The target is a phytochrome chromophore attachment site domain-containing protein from Oscillatoriales, possibly one domain of it: MNFSSTPNEFNNIEDFEHKPDSADPGLQRFALRLKTSMGRDTLIQKELDKLRTQLKCDRVVLYYFYSQWKGQVTFESLSNATLSIYGSTGADECFNHQYAQDYQKGRITAITDIETEAIHPCHQNFLRSLSIRANLVVPVIVSNELWGLLIAHHCQHPHVWNSAELDGMKVVAETLSTAPEIIDFKK

The starting binder is a nanobody (VHH): EVQLLESGGGEVQPGGSLRLSCAASGFTVSDYYMSWYRQAPGKQREWVSTITTSGSTYYAESVKGRFTISRDNAKNTLYLQMSSLRAEDTAVYYCAATDNYLSAPAAQRSGFYEYWGQGTLVTVKP

Computed backbone of the complex, before any changes:
Amino acid sequence: MNFSSTPNEFNNIEDFEHKPDSADPGLQRFALRLKTSMGRDTLIQKELDKLRTQLKCDRVVLYYFYSQWKGQVTFESLSNATLSIYGSTGADECFNHQYAQDYQKGRITAITDIETEAIHPCHQNFLRSLSIRANLVVPVIVSNELWGLLIAHHCQHPHVWNSAELDGMKVVAETLSTAPEIIDFKK
Amino acid sequence: EVQLLESGGGEVQPGGSLRLSCAASGFTVSDYYMSWYRQAPGKQREWVSTITTSGSTYYAESVKGRFTISRDNAKNTLYLQMSSLRAEDTAVYYCAATDNYLSAPAAQRSGFYEYWGQGTLVTVKP
């Protein structure tokens, strides 16, 4: 245990990497919660980055449901930082609970180009405001509840999604839905 | 349990007609994207036609004008009416279904379909 210091011999960052020297059980429980939460976030971010690289698309996000059919984008992997939609919600008047119920049943969405599909004008304008052209959505079901949506975008052109891309999305959704880091925090 | 059972295949002369049927159980055909695929010996499975939940129909260029996809909701059955048949139409024909939300180009990709029939053979004699 080497730490804090005397005046002149400890101006450097030598020891390392100390954990807190505390006997306080409350502090230890907080540190464990923090470590576990960081592990979950690291898993999610790593999986999104791998998926975006595999798909060669502009954006992959996790839309997390913090209550029944209310959620927001909480993680992103981006080809360009200007494409960020972090914190975006689907709680506008155009989004309805029928879409969430369909995802709860395991349905996916694969749209080649939002500009050519028969989409409600209000919803189309919302997607357009997020710079979405091609849209691929797979639900993440944890313990039989809709936990999130895994979403991939091409932002600059249409894209016809193929089976390998869908399979890649499903593999990541399965990895997240069965990971202890996620199951243990679902409450 | 979802099941798809094709029937109506057989031998036919060039220029002839055949109607394929796909009887569905475990779901309502109008709630699903339904497609026909075919596979000739030694070839890859290829898309033939799709009918969407809204009833819009799409066809591969090679069959356009000759084949008609339809469904009968009362019988819970998908049909493919084939006419002006050619030797190159010889294949095993498969019925496929999904409840995914697909744009028409995505619906032409076999990987977006979870449910498949066993197939029915269509032979057009030389």

The site centres on the target's Thr109–Ile111 strand, with nearby loop residues (Arg107, Ile108, Thr112, Glu117, Val160–Asn162) and helical residues (Asp102, Ser163, Leu166). The nanobody meets it with CDR3, whose Tyr101 and Ser103 pair with the target's backbone. Numbering is sequential along each chain, not by an antibody scheme. All structures here are computed, and every verdict on binding comes from a predicted score for the interface, not from a measurement. Each mutant is built from, and compared with, the best design so far, called the incumbent.

The CDR3 substitution p.Phe112Ser is predicted to impair binding severely. The phenylalanine ring lies against the target's Ile108, Ala110, Trp161, Asn162 and Leu166, whereas the serine mutant cannot be placed reliably on the target. A small polar side chain probably leaves this largely hydrophobic patch unfilled. Phe112 stays.

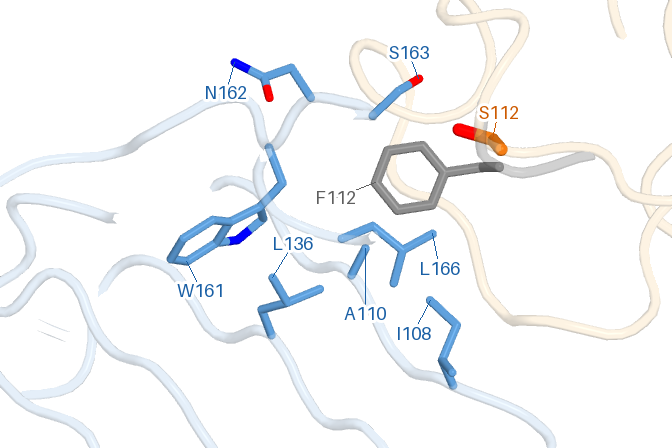
Close-up of p.Phe112Ser overlaid on the earlier pose, with the old side chain gray, the new one orange, and target residues including Ile108, Trp161 and Leu166 blue. Throughout, dashed lines are the polar contacts of just the one model drawn; the discussion ignores those that don't recur across predictions.

Also in CDR3, p.Arg109Gln is predicted to improve binding greatly. Arginine only grazes the target's Val160 and Trp161, while glutamine rests on Asn162 and hydrogen-bonds to the backbone of Ser163. The shorter, neutral amide seems to fit this surface better, though shifts elsewhere may contribute, such as a new hydrogen bond from binder Ser103 to target Glu117. This mutant becomes the incumbent.

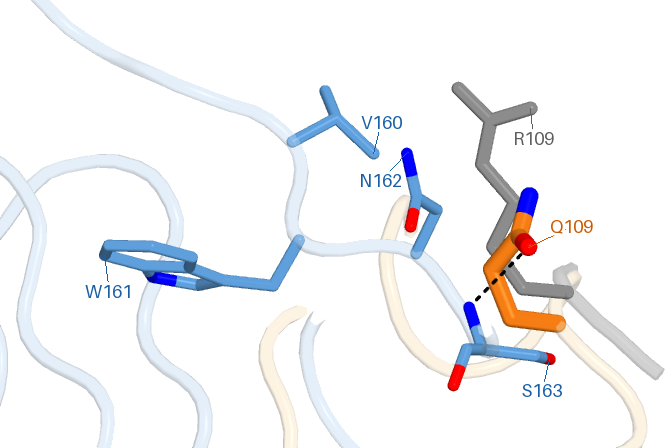
The p.Arg109Gln substitution beside target Val160, Trp161, Asn162 and Ser163.

The mutant p.Tyr101Lys is predicted to be tolerated, but does not displace the incumbent. Lysine gives up the tyrosine's contacts with target Tyr99, Asp102 and Arg107, yet still touches Thr109 and keeps the backbone pairing with Ile108 and Ala110. This suggests that the main chain matters more here than the ring.

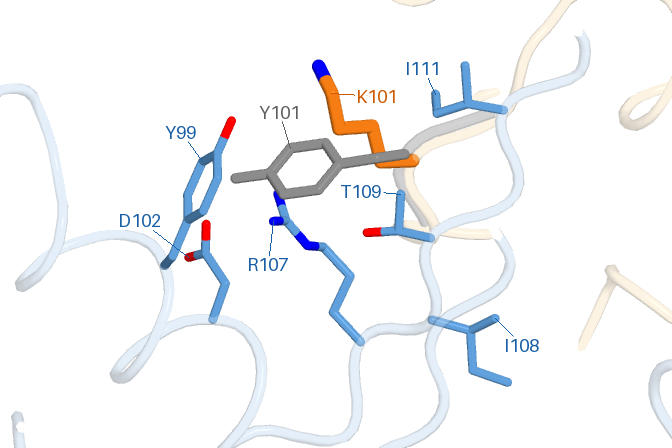
The p.Tyr101Lys substitution near target Tyr99, Asp102, Arg107 and Thr109.

By the score, p.Ser103Lys is far inferior, and it is discarded. Serine pairs with the backbone of target Ala110, nestles against Ile111 and Thr112, and hydrogen-bonds to Glu117 and the Thr112 backbone. With lysine, no dependable binding mode emerges; a long side chain plausibly disrupts this close fit.

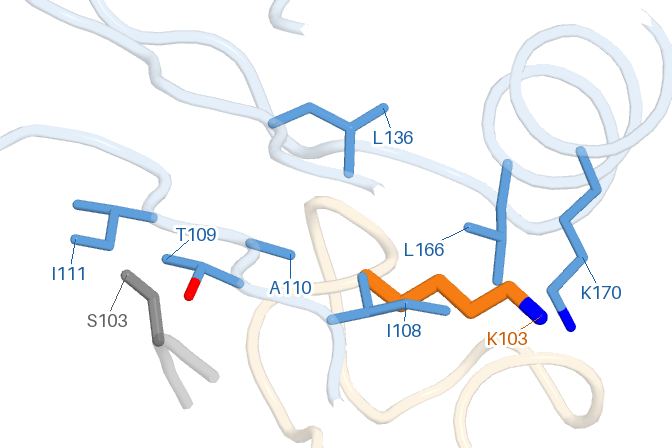
The p.Ser103Lys substitution overlaid on the earlier pose, with target Thr109, Ala110 and Ile111.

Further along CDR3, p.Gly111Ile is predicted to be highly damaging. Isoleucine reaches the target's Ser163 and Leu166, but the glycine's backbone hydrogen bond to Ser163 disappears, and binder Gln109 loses its hold on target Asn162 and Ser163. The branched side chain may push the loop out of position, so glycine is retained.

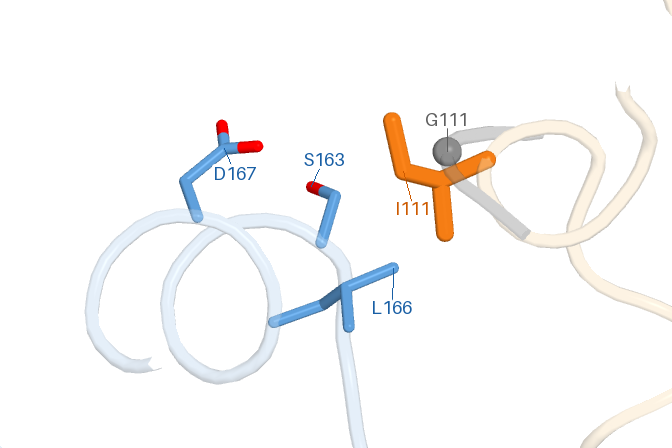
The p.Gly111Ile substitution with target Ser163, Leu166 and Asp167.

Near the start of CDR3, p.Asp99Phe is predicted to be advantageous. Aspartate forms a salt bridge with target Arg107. Phenylalanine forfeits it, keeps the backbone hydrogen bond to that arginine, and lies against Asp102, Lys105 and Arg107. Charged residues have hydrocarbon stems, and covering them may be worth more than an ion pair. Binder Tyr101 also gains contact with target Glu117. Phe99 joins Gln109 in the incumbent.

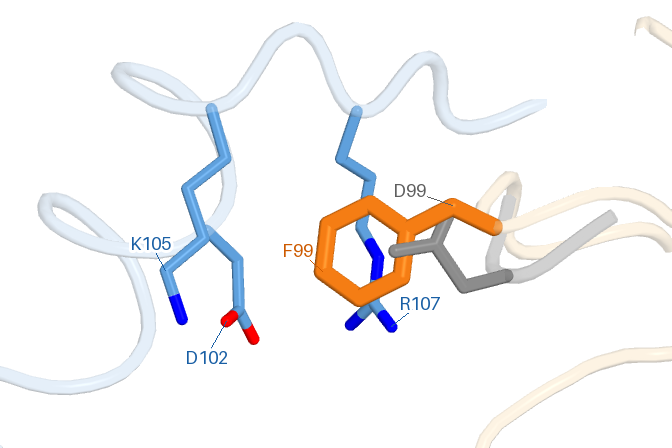
The p.Asp99Phe substitution with target Asp102, Lys105 and Arg107.

With p.Tyr101Phe, predicted binding is essentially unchanged, and tyrosine stays. Removing the hydroxyl removes the hydrogen bond to target Glu117, but the ring still meets Thr109, Ile111, Glu117 and Ile119, and the backbone pairing survives. The hydroxyl therefore appears dispensable.

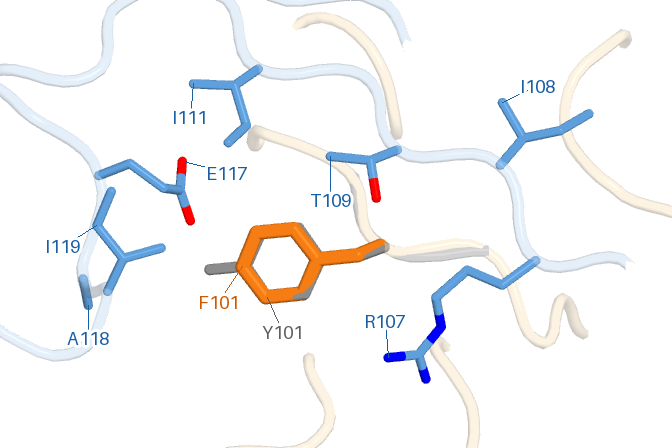
The p.Tyr101Phe substitution among target Thr109, Ile111, Glu117 and Ile119.

The substitution p.Phe99Asn is predicted to impair binding and is not kept. Asparagine preserves the backbone hydrogen bond to target Arg107 but none of the ring's packing against Asp102, Lys105 and Arg107, which supports the idea that this packing is useful.

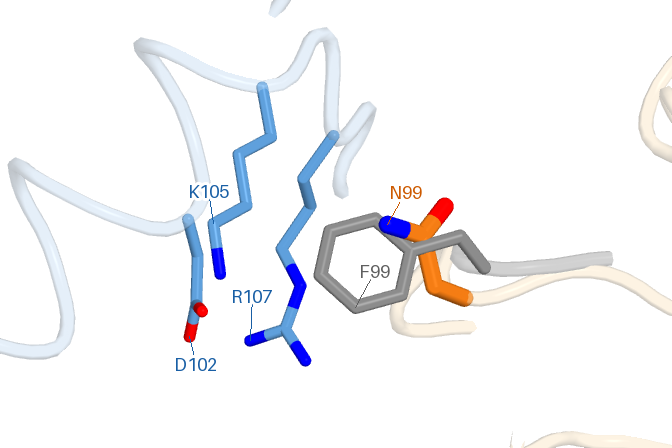
The p.Phe99Asn substitution beside target Asp102, Lys105 and Arg107.

At the same position, p.Phe99Glu is inferior by the score. An acid might seem a natural partner for the target's Lys105 and Arg107, but glutamate makes only marginal contact with Arg107 and forms no salt bridge. Opposite charge apparently cannot replace the ring's broad surface, and Phe99 remains.

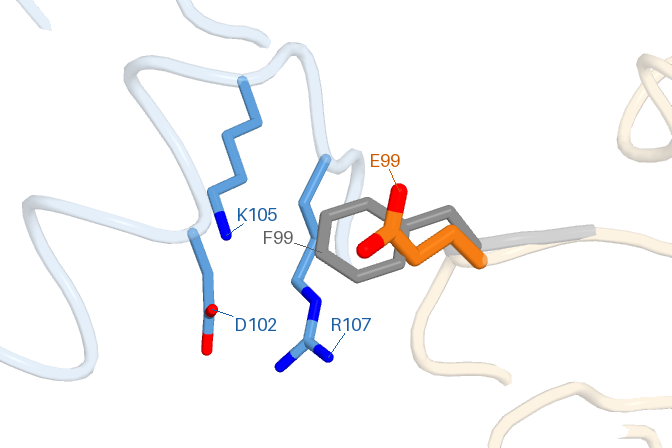
The p.Phe99Glu substitution near target Asp102, Lys105 and Arg107.

The mutant p.Ser103His is predicted to impair binding sharply. Histidine keeps the backbone pairing with target Ala110 and leans on Ile111 and Glu117, but lacks serine's hydrogen bonds to Thr112 and Glu117. Binder Tyr101 also parts from Glu117. The imidazole is probably too large to take the place of the hydroxyl, and the incumbent stands.

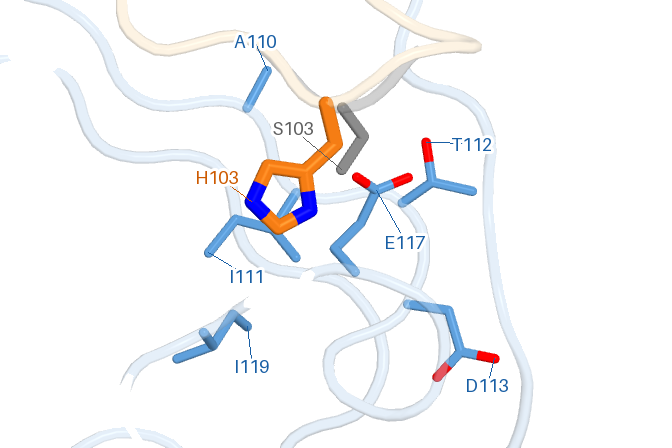
The p.Ser103His substitution with target Ala110, Ile111, Thr112 and Glu117.

The substitution p.Phe112Thr is predicted to be very damaging and is dropped. In the incumbent, the ring contacts target Ala110, Trp161, Asn162 and Leu166. Threonine touches only Ser163, and binder Gly111 loses its hydrogen bond to that residue. Like serine, threonine seems too small and polar for the patch.

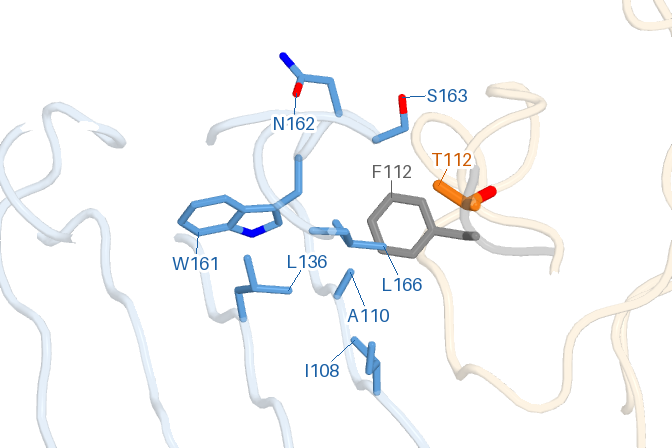
The p.Phe112Thr substitution among target Ala110, Trp161, Ser163 and Leu166.

In the middle of CDR3, p.Ala106Val is superior by the score. Alanine merely skims the target's Ala110, Thr112, Val160 and Trp161, while valine settles against Ala110, plausibly filling a small gap. Binder Gln109 gains a hydrogen bond to the target's Trp161 backbone, although binder Gly111 loses its bond to target Ser163 and binder Phe112 leaves Ala110. Val106 is carried forward with Phe99 and Gln109.

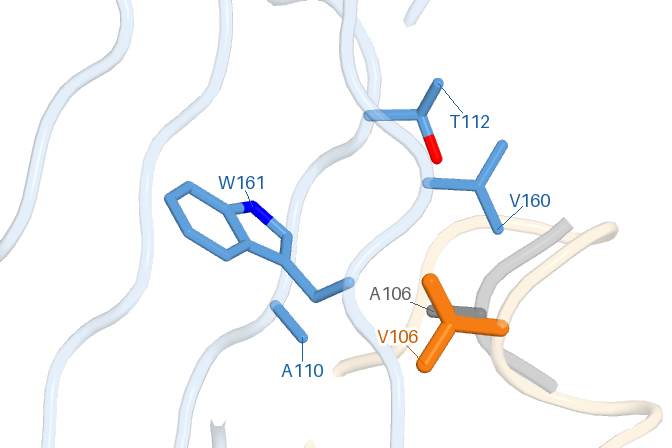
The p.Ala106Val substitution with target Ala110, Thr112, Val160 and Trp161.

The CDR3 mutant p.Leu102Phe is predicted to impair binding, so leucine stays. Leucine hardly reaches target Ala110 and Glu117, whereas phenylalanine presses on Ile108 and Ala110. Meanwhile binder Gln109 loses its packing against target Asn162. The added bulk may disturb the loop, but the contacts do not clearly explain the result.

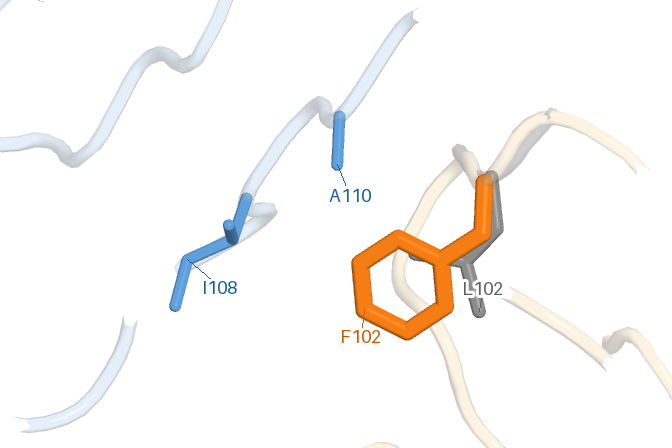
The p.Leu102Phe substitution beside target Ile108 and Ala110.

The substitution p.Pro105Ala is predicted to be tolerated, leaving the incumbent in place. Both residues rest on target Val160, so neither this contact nor the shape of CDR3 appears to depend on proline's rigid ring.

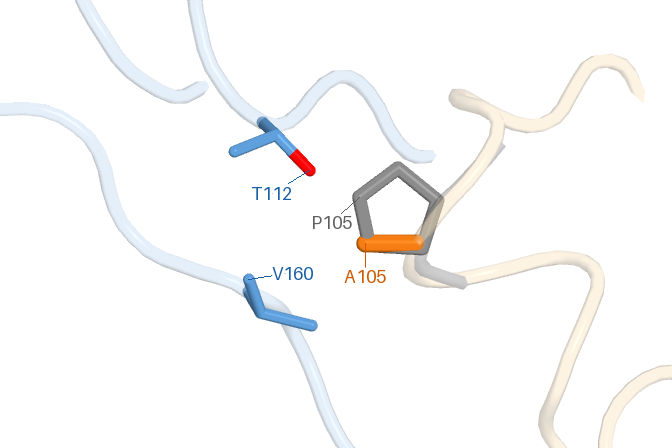
The p.Pro105Ala substitution near target Thr112 and Val160.

Made again, now alongside Phe99 and Val106, p.Ser103Lys is predicted to be severely damaging. This time lysine is modelled at the site, paired with the target's Ala110 backbone, touching Ile111 and Glu117, and hydrogen-bonded to the Ala118 backbone. As with histidine, serine's bonds to Thr112 and Glu117 vanish and binder Tyr101 separates from Glu117. The new contacts apparently cannot compensate, and serine is kept.

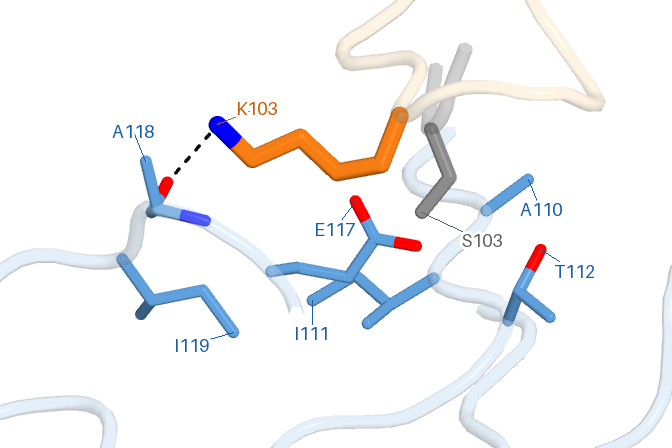
The p.Ser103Lys substitution with target Ile111, Thr112, Glu117 and Ala118.

In CDR1, p.Asp31Gly is about level with the incumbent by the score and is not adopted. Aspartate and glycine alike only brush target Arg107, so the position is probably too peripheral for this exchange to matter.

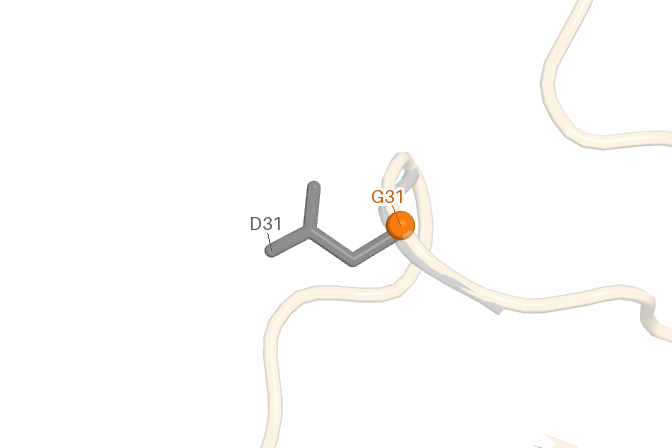
The p.Asp31Gly substitution, with no target residue near enough to be drawn.

Back in CDR3, p.Gly111Leu is far inferior by the score and is rejected. Glycine now has only glancing contact with target Ser163 and Leu166. Leucine lies against Ser163 and binder Tyr101 gains a hydrogen bond to the target's Ala118 backbone, but binder Phe112 loses target Trp161. Since isoleucine also disturbs a neighbour, glycine's value probably lies in its small size or backbone freedom more than in its own contacts.

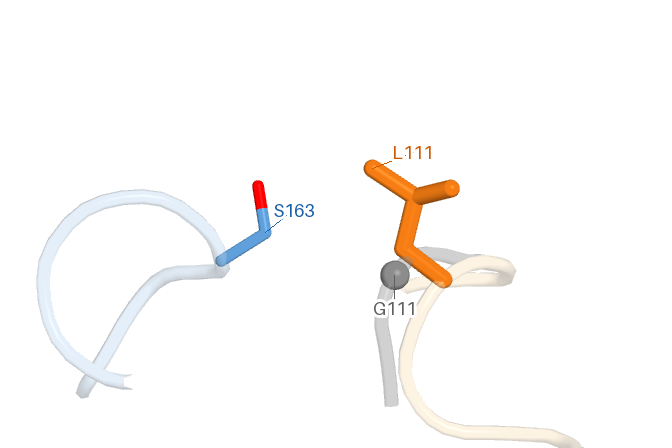
The p.Gly111Leu substitution beside target Ser163.

The best design overall combines p.Asp99Phe, p.Ala106Val and p.Arg109Gln. Its interface is modelled with confidence, and it is predicted to bind far better than the starting nanobody.

Its sequence is: EVQLLESGGGEVQPGGSLRLSCAASGFTVSDYYMSWYRQAPGKQREWVSTITTSGSTYYAESVKGRFTISRDNAKNTLYLQMSSLRAEDTAVYYCAATFNYLSAPVAQQSGFYEYWGQGTLVTVKP

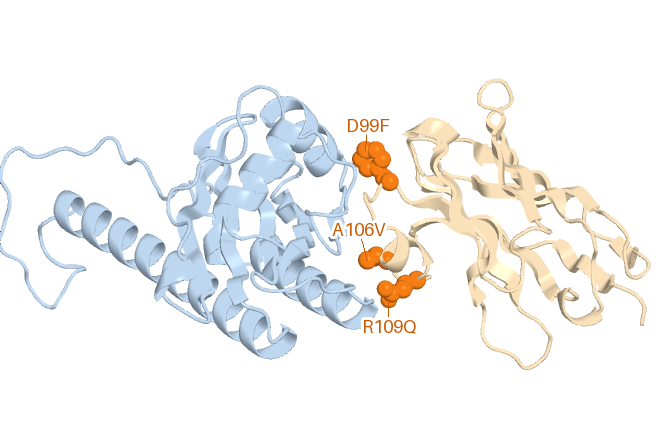
The whole final complex, with the target pale blue, the binder pale orange, and side chains that differ from the start as orange spheres.

Against this target, the predictions favor a CDR3 whose residues 101 and 103 pair with the backbone of target Ile108 and Ala110, with binder Asn100 also contacting Ile108. On the binder, they favor a small hydrogen-bonding serine at 103 for target Thr112 and Glu117, and a large hydrophobic ring at 112 for the patch around target Trp161 and Leu166. They also favor an aromatic ring at 99 across target Asp102, Lys105 and Arg107, a compact hydrophobic valine at 106 against target Ala110, and a neutral glutamine at 109 beside target Trp161 and Asn162.

Binder positions 31, 101 and 105 are predicted to tolerate the substitutions tried. The predictions argue against bulky side chains at binder 103 and 111, small polar ones at 112, an acid or small amide at 99, arginine at 109 and phenylalanine at 102.